The target was a protein from Nitrospina sp. annotated as containing the N-terminal domain of GspE, a component of the type II secretion system. Its binding site was mostly helical. The hydrophobic and aromatic side chains of leucine, isoleucine, phenylalanine and tyrosine lay among charged residues, next to a short loop.

Target sequence: MGYFRLGLNNRMREKMHFSTYLLENEFVTAEELESALREQQTLRPTLGELAMERGWVSRKGIFKILRSQYKASQKGKRFGEIAVGLDMLTVLQVDELVLSQNHPSNFIGEILLSQGKLSVSSLIKALSGFNKILKIQNTL

Starting binder, a 69-residue minibinder: SLSLEELFDKLMSISKKDVNQALIKKGSLSEDEIKAILKKKEGEIGASPEEFEEVAQIAVDWFMQRIEN

Co-folded model of the target and the binder:
């Protein structure tokens, strides 16, 4: 089985992903990247984590949503549905968070560090090189 | 005493690594499997049995969002 390309949509083909950069520049092997990508998919961030990172919902807001989800009147509703019903997120914000949840951009480097496949110095070198490529792409 | 939010935060803090490790090893976890992992932490958070039941279920629901979406 060769390397599986992640399910990249057309919008993401406009710039190189960091995981692709790591593989093409031989910072990691295909097997190492595949293992890290499987872990990334398994441990993908929750909608609540992403909403907090963007400053759209506070930690107290997250707990309110989760506790509402626990109550019988909200049984079976998803986190995003409850957040919209409480006017804490819009439908468009939830849609954007779902997209981000499926395509995390910077998580793979931390996974490779934790698996021992990439050193901190190598990650810093890789990020520096990748940022130069992104800078060129963004000027086009 | 700690509020329910503080008890939830404490439970998540001390259990997240164990749940994540088990999930990576098995590829999936049921609610009962997650709850068993959390139950091992019950004595560490200082919750009453009623408080623990609520925050543990909320934590299960949080972890299931990571798996099911």
């Amino acid at each position: 089985m060769g390397y599986f390309r992640l399910g990249l949509n057309n919008r993401m083909r406009e710039k190189m992903h960091f995981s692709t950069y790591l593989l093409e520049n031989e910072f990691v092997t295909a097997e190492e990247l595949e293992s890290a990508l499987r872990e990334q998919q398994t441990l993908r961030p929750t909608l609540g984590e992403l909403a907090m990172e963007r400053g759209w919902v506070s930690r107290k807001g997250i707990f309110k949503i989760l506790r509402s989800q626990y109550k019988a009147s909200q049984k079976g509703k998803r986190f995003g549905e409850i957040a919209v019903g409480l006017d804490m997120l819009t439908v468009l914000q939830v849609d954007e968070l779902v997209l981000s949840q499926n395509h995390p951009s910077n998580f793979i480097g931390e996974i490779l560090l934790s698996q021992g496949k990439l050193s901190v110095s190598s990650l810093i070198k890789a990020l520096s090189g990748f940022n130069k490529i992104l800078k060129i792409q963004n000027t086009l | 005493s700690l509020s329910l939010e503080e008890l939830f935060d404490k439970l998540m803090s001390i259990s997240k690594k164990d749940v994540n490790q088990a999930l990576i090893k098995k590829g999936s976890l049921s609610e009962d499997e997650i709850k068993a992992i959390l139950k091992k932490k019950e004595g560490e958070i200082g919750a009453s049995p009623e408080e623990f039941e609520e925050v543990a279920q909320i934590a299960v629901d949080w972890f299931m969002q990571r798996i099911e979406n």

The binder met the target through its first and third helices. Helix 1 lay against the target's E39, T42, L43, R59, F63 and L66, while helix 3 reached from the target's loop around T46 across to R67 and Y70. All the structures and binding effects described here came from computational prediction, not from experiments. Each variant was built on and compared with the template, meaning the best design up to that point, and substitutions are always numbered by binder position.

The first variant changed I to L at position 58, in helix 3, and was predicted to strengthen binding. Both side chains packed against the target's F63, L66, R67 and Y70. Elsewhere, the binder's L4 gained contact with target R67, and the binder's R66 lost a hydrogen bond to the backbone of target L43. Leucine branches farther from the backbone than isoleucine and suits a helix better, so it may have settled more comfortably into the same patch. L58 entered the template.

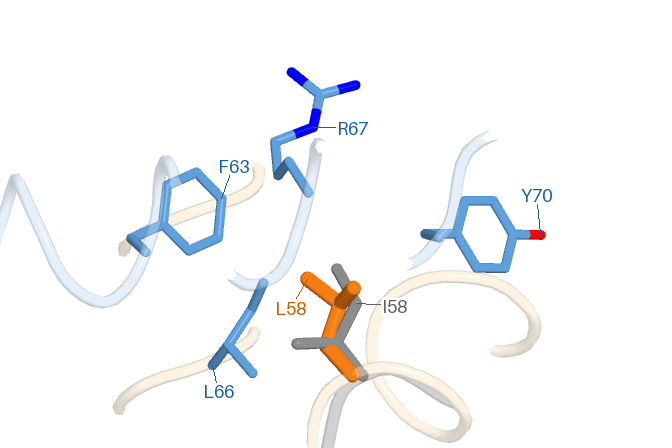
I to L at position 58 beside target F63, L66, R67 and Y70, with the old side chain in gray, the new one in orange and target residues in blue. Dashes in these pictures mark polar contacts in a single prediction; the text goes by what most predictions agree on, which may be fewer bonds.

Replacing Q with N at position 65, also in helix 3, gave a predicted loss. In the template, the glutamine packed against target T46 and F79 and made hydrogen bonds involving the backbone at target L47, G48 and Q101. The asparagine variant could not be placed reliably on the target. Asparagine keeps the amide but is one carbon shorter, which probably left it short of those partners.

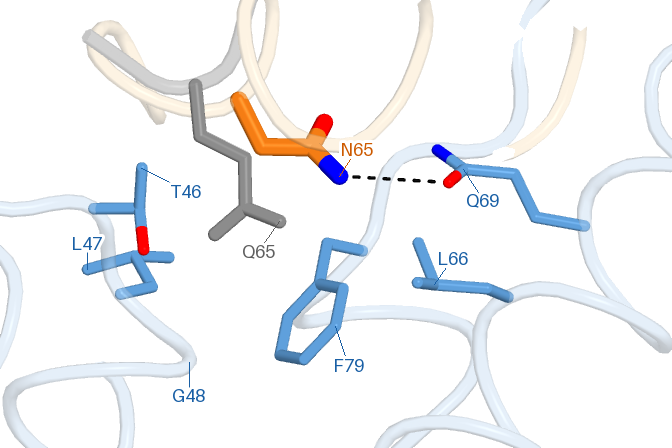
Q to N at position 65, with target T46, L47, G48, L66, Q69 and F79.

With D changed to Q at position 9, in helix 1, the design ranked lower. The aspartate's salt bridge to target R59 became a neutral hydrogen bond. Salt bridges from binder E5 to target K60 and from binder E68 to target R78 also disappeared. A negative charge appeared to be the better partner for this arginine.

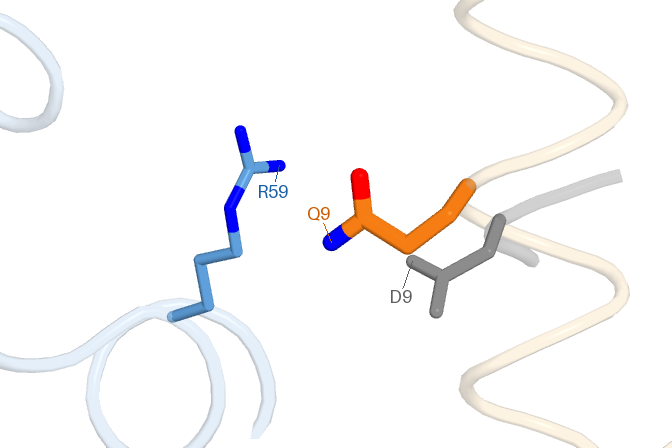
D to Q at position 9, with target R59.

Next came N to I at position 20, and predicted binding was much weaker. The asparagine, in helix 1, had rested against target L43, whereas the isoleucine variant had no dependable bound arrangement. A hydrophobic residue might seem a natural neighbor for leucine, and the contacts did not explain the loss, though the branched shape may have fitted poorly.

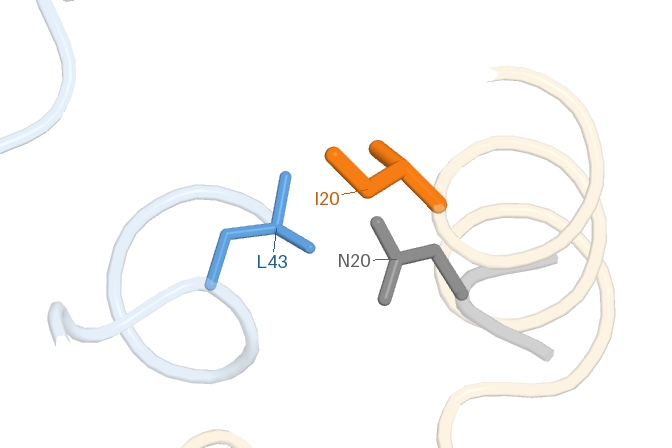
N to I at position 20, with target L43.

The substitution of E to M at position 53, in helix 3, was disfavored by the calculation. Glutamate and methionine alike only grazed target Y70, so the more hydrophobic side chain bought no extra packing. The salt bridge between binder E5 and target K60 was lost, but nothing local accounted for the result.

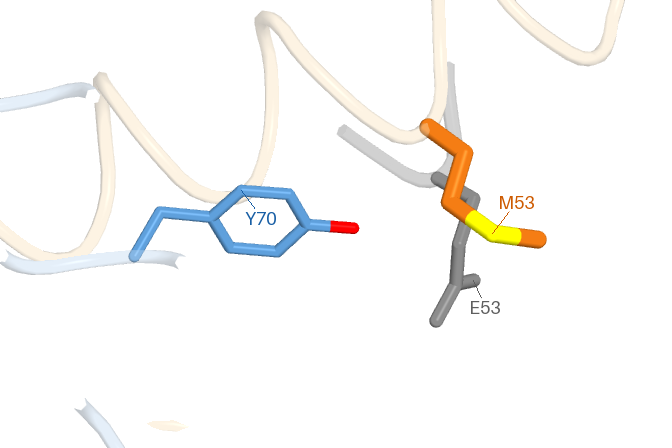
E to M at position 53, with target Y70.

Changing D to V at position 61 produced a large predicted loss. The aspartate, in helix 3, had packed against target Q69, and with valine the model found no convincing way to seat the binder. Valine is short and branches right beside the backbone, so it may have strained the helix without reaching any useful surface.

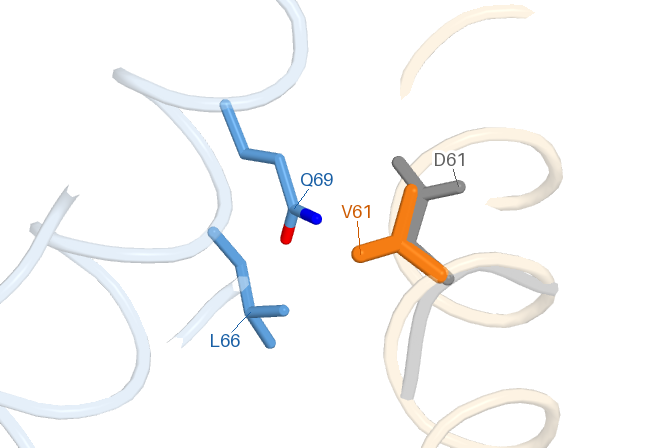
D to V at position 61, overlaid on the template's pose, with target L66 and Q69.

One variant combined F to R at position 8 with E to H at position 68, and it ranked far lower. In the template, F8 of helix 1 packed against target F63 and L66, and E68, in the binder's tail, formed a salt bridge with target R78. The variant's placement was uncertain. Putting a charge against a hydrophobic patch and removing an ion pair could each have hurt, and their effects could not be separated.

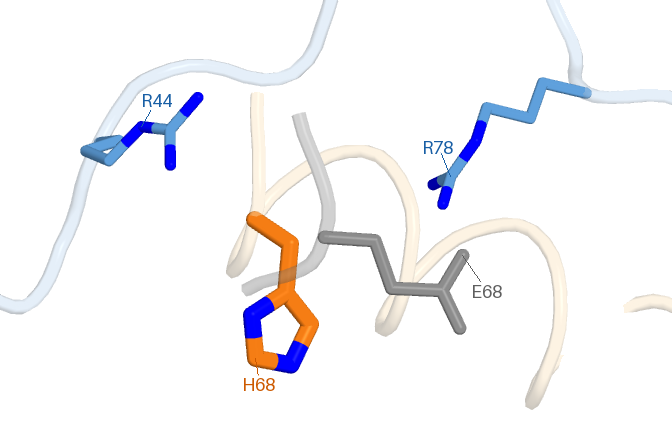
E to H at position 68, overlaid on the template's pose, with target R44 and R78.

The substitution of D to F at position 61 was predicted to strengthen binding greatly. Phenylalanine kept the aspartate's contact with target Q69 and extended to target Y70. A broad ring can cover surface that a short side chain leaves open, and aromatic rings pack well together. Given the valine result, reach and shape seemed to matter more than hydrophobicity alone. F61 joined L58 in the template.

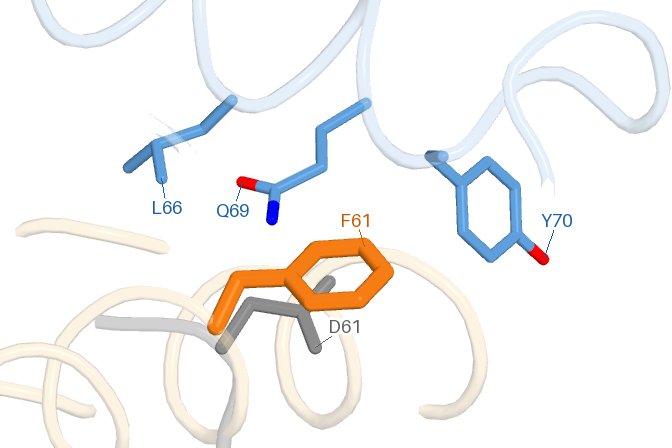
D to F at position 61, with target L66, Q69 and Y70.

After E was changed to R at position 5, in helix 1, predicted binding fell sharply. Both residues packed against target F63, but only glutamate formed the salt bridge with target K60. The reversal also brought a positive charge near target R59 and K60, so attraction probably gave way to repulsion.

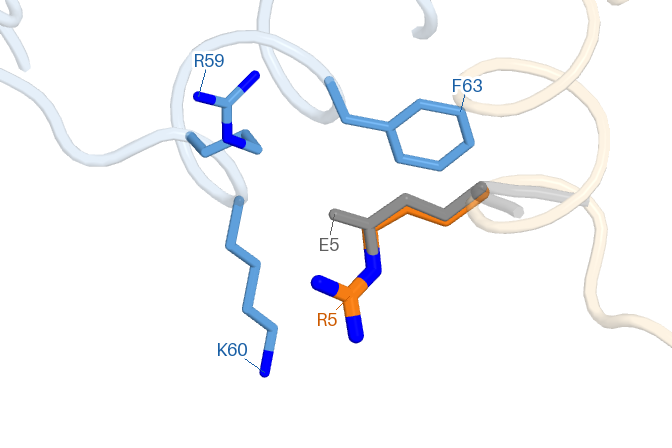
E to R at position 5, with target R59, K60 and F63.

Q to V at position 65 was strongly disfavored by the calculation. No trustworthy complex emerged to compare with the glutamine's packing on target T46 and F79 and its hydrogen bonds. Valine is both shorter than glutamine and unable to hydrogen-bond through its side chain. Together with the asparagine variant, this suggested that the position needed a polar group at glutamine's full length.

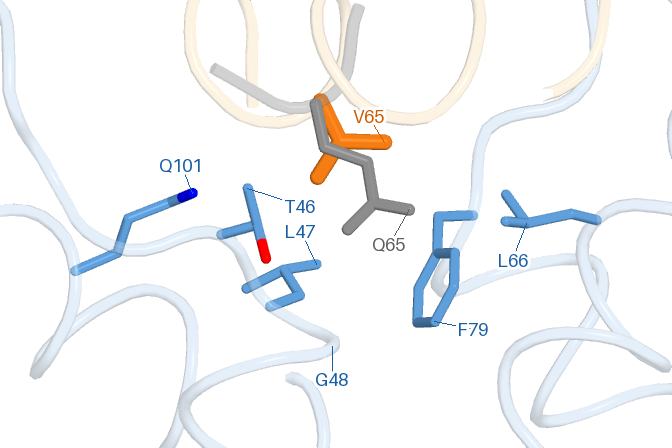
Q to V at position 65, with target T46, L47, G48, L66, F79 and Q101.

Exchanging F for L at position 61 was predicted to weaken binding. Leucine still touched target Q69 and Y70, although binder L4 lost its contact with target R67. The same partners need not mean the same fit, and the flat ring probably covered this surface better than leucine's smaller, branched tip.

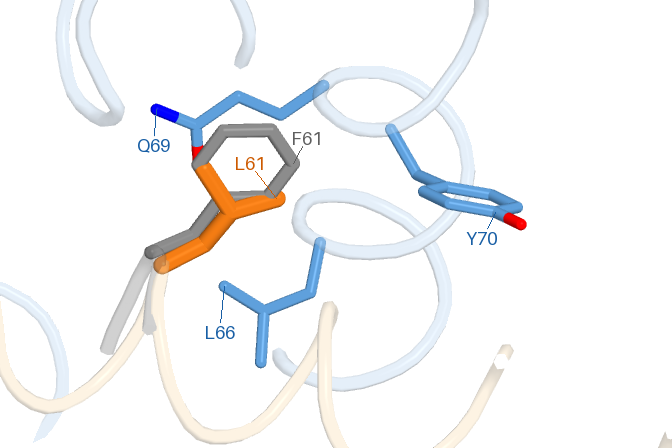
F to L at position 61, with target L66, Q69 and Y70.

The variant with W to A at position 62 ranked much lower. This tryptophan in helix 3 sat at the center of the site, against the target's T46, G48, E49, I62 and L66. With alanine, the binder's position on the target was no longer well defined. A methyl group would leave most of the ring's space empty, which likely removed a main anchor.

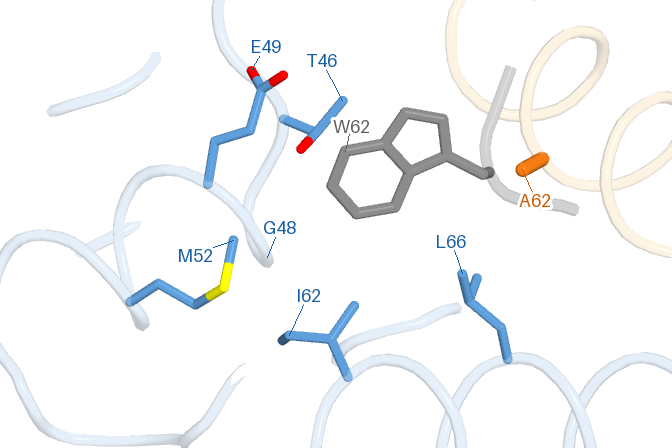
W to A at position 62, with target T46, G48, E49, M52, I62 and L66.

For W to K at position 62, the calculation returned a large predicted loss. Here too it gave no reliable bound structure. Lysine is long and could in principle pair with target E49, but a thin, charged chain is a poor substitute for a ring lying against target I62 and L66. Both replacements pointed to a need for broad, largely nonpolar bulk.

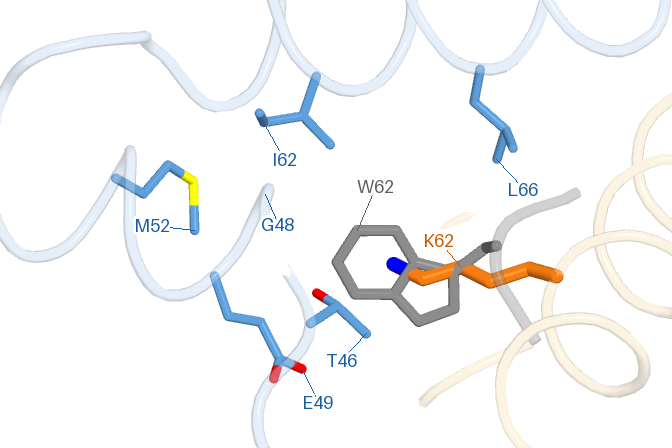
W to K at position 62, with target T46, G48, E49, M52, I62 and L66.

Changing F to N at position 8 left predicted binding about the same. Asparagine stayed against target F63 but no longer reached target L66, and binder R66 lost a hydrogen bond to the backbone of target R44. The ring thus seemed dispensable, although this said little about whether the earlier arginine could be tolerated here. The template kept F8.

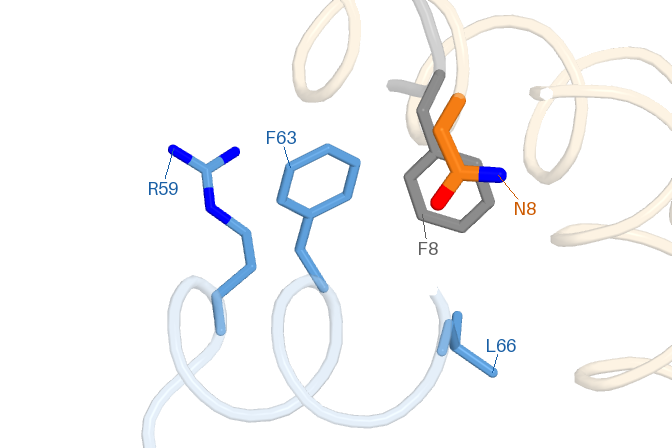
F to N at position 8, with target R59, F63 and L66.

Pairing L to I at position 58 with F to L at position 61 gave weaker predicted binding. Both helix 3 positions kept their target partners: F63, L66, R67 and Y70 for position 58, and Q69 and Y70 for position 61. Binder L4 lost touch with target F63 and R67, while binder E5 gained packing against target K60. The result agreed with the earlier single comparisons, which favored leucine at 58 and phenylalanine at 61, but it did not show each substitution's share.

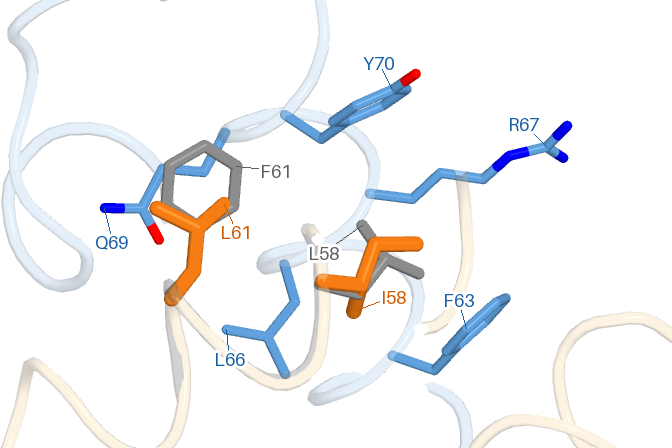
L to I at position 58 and F to L at position 61, with target F63, L66, R67, Q69 and Y70.

A variant carrying M to Q at position 12 and N to P at position 69 brought a predicted gain. Position 12, in helix 1, made no lasting target contact with either residue. At the binder's C-terminus, asparagine's hydrogen bond to target Q101 gave way to proline packing against target L47 and a backbone hydrogen bond to target R78. Binder E5 gained packing against target K60, while binder L4 lost contact with target F63 and R67, and binder R66 lost its salt bridge to target E49. Proline may have stiffened the tail in a useful position, but neither substitution was tested alone, so the gain belonged to the pair. Both were kept.

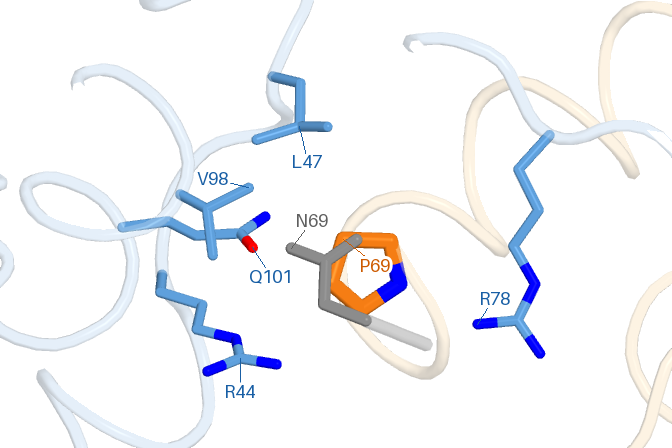
N to P at position 69, with target R44, L47, R78, V98 and Q101.

That variant was the best design overall. It differed from the start by Q12, L58, F61 and P69, ranked far higher, and had a confidently modelled interface.

Final sequence: SLSLEELFDKLQSISKKDVNQALIKKGSLSEDEIKAILKKKEGEIGASPEEFEEVAQLAVFWFMQRIEP

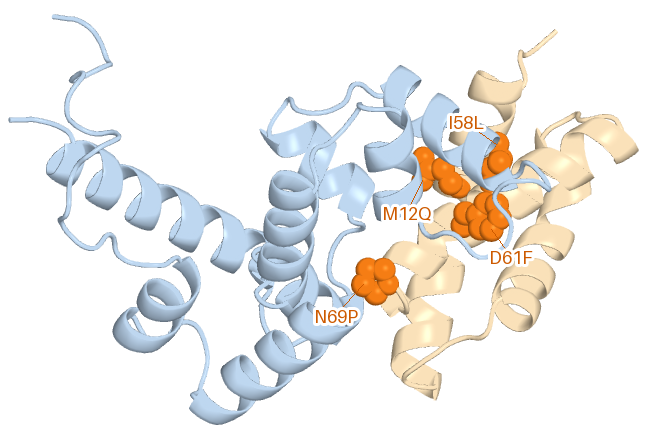
The whole final complex, with the target in pale blue, the binder in pale orange and the side chains that differ from the start as orange spheres.

The predictions favored a binder whose third helix carried the core of the interface. That meant leucine at 58 against the target's F63, L66, R67 and Y70, an aromatic ring at 61 against target Q69 and Y70, tryptophan at 62 between the target's T46 and L66, and glutamine at 65 reaching the target's backbone at L47 and G48. Around this core, they favored acidic residues at 5 and 9 facing target K60 and R59, and asparagine over isoleucine at 20. Glutamate at 68 and proline at 69 held the tail near target R78 and L47, though neither was assessed on its own, and position 8 accepted a small polar residue. The changes to avoid, by these predictions, were shortening the side chains at 62 and 65, removing or reversing the negative charges at 5 and 9, and adding hydrophobic residues with unsuitable shape or reach, as at 20, 53 and with valine at 61.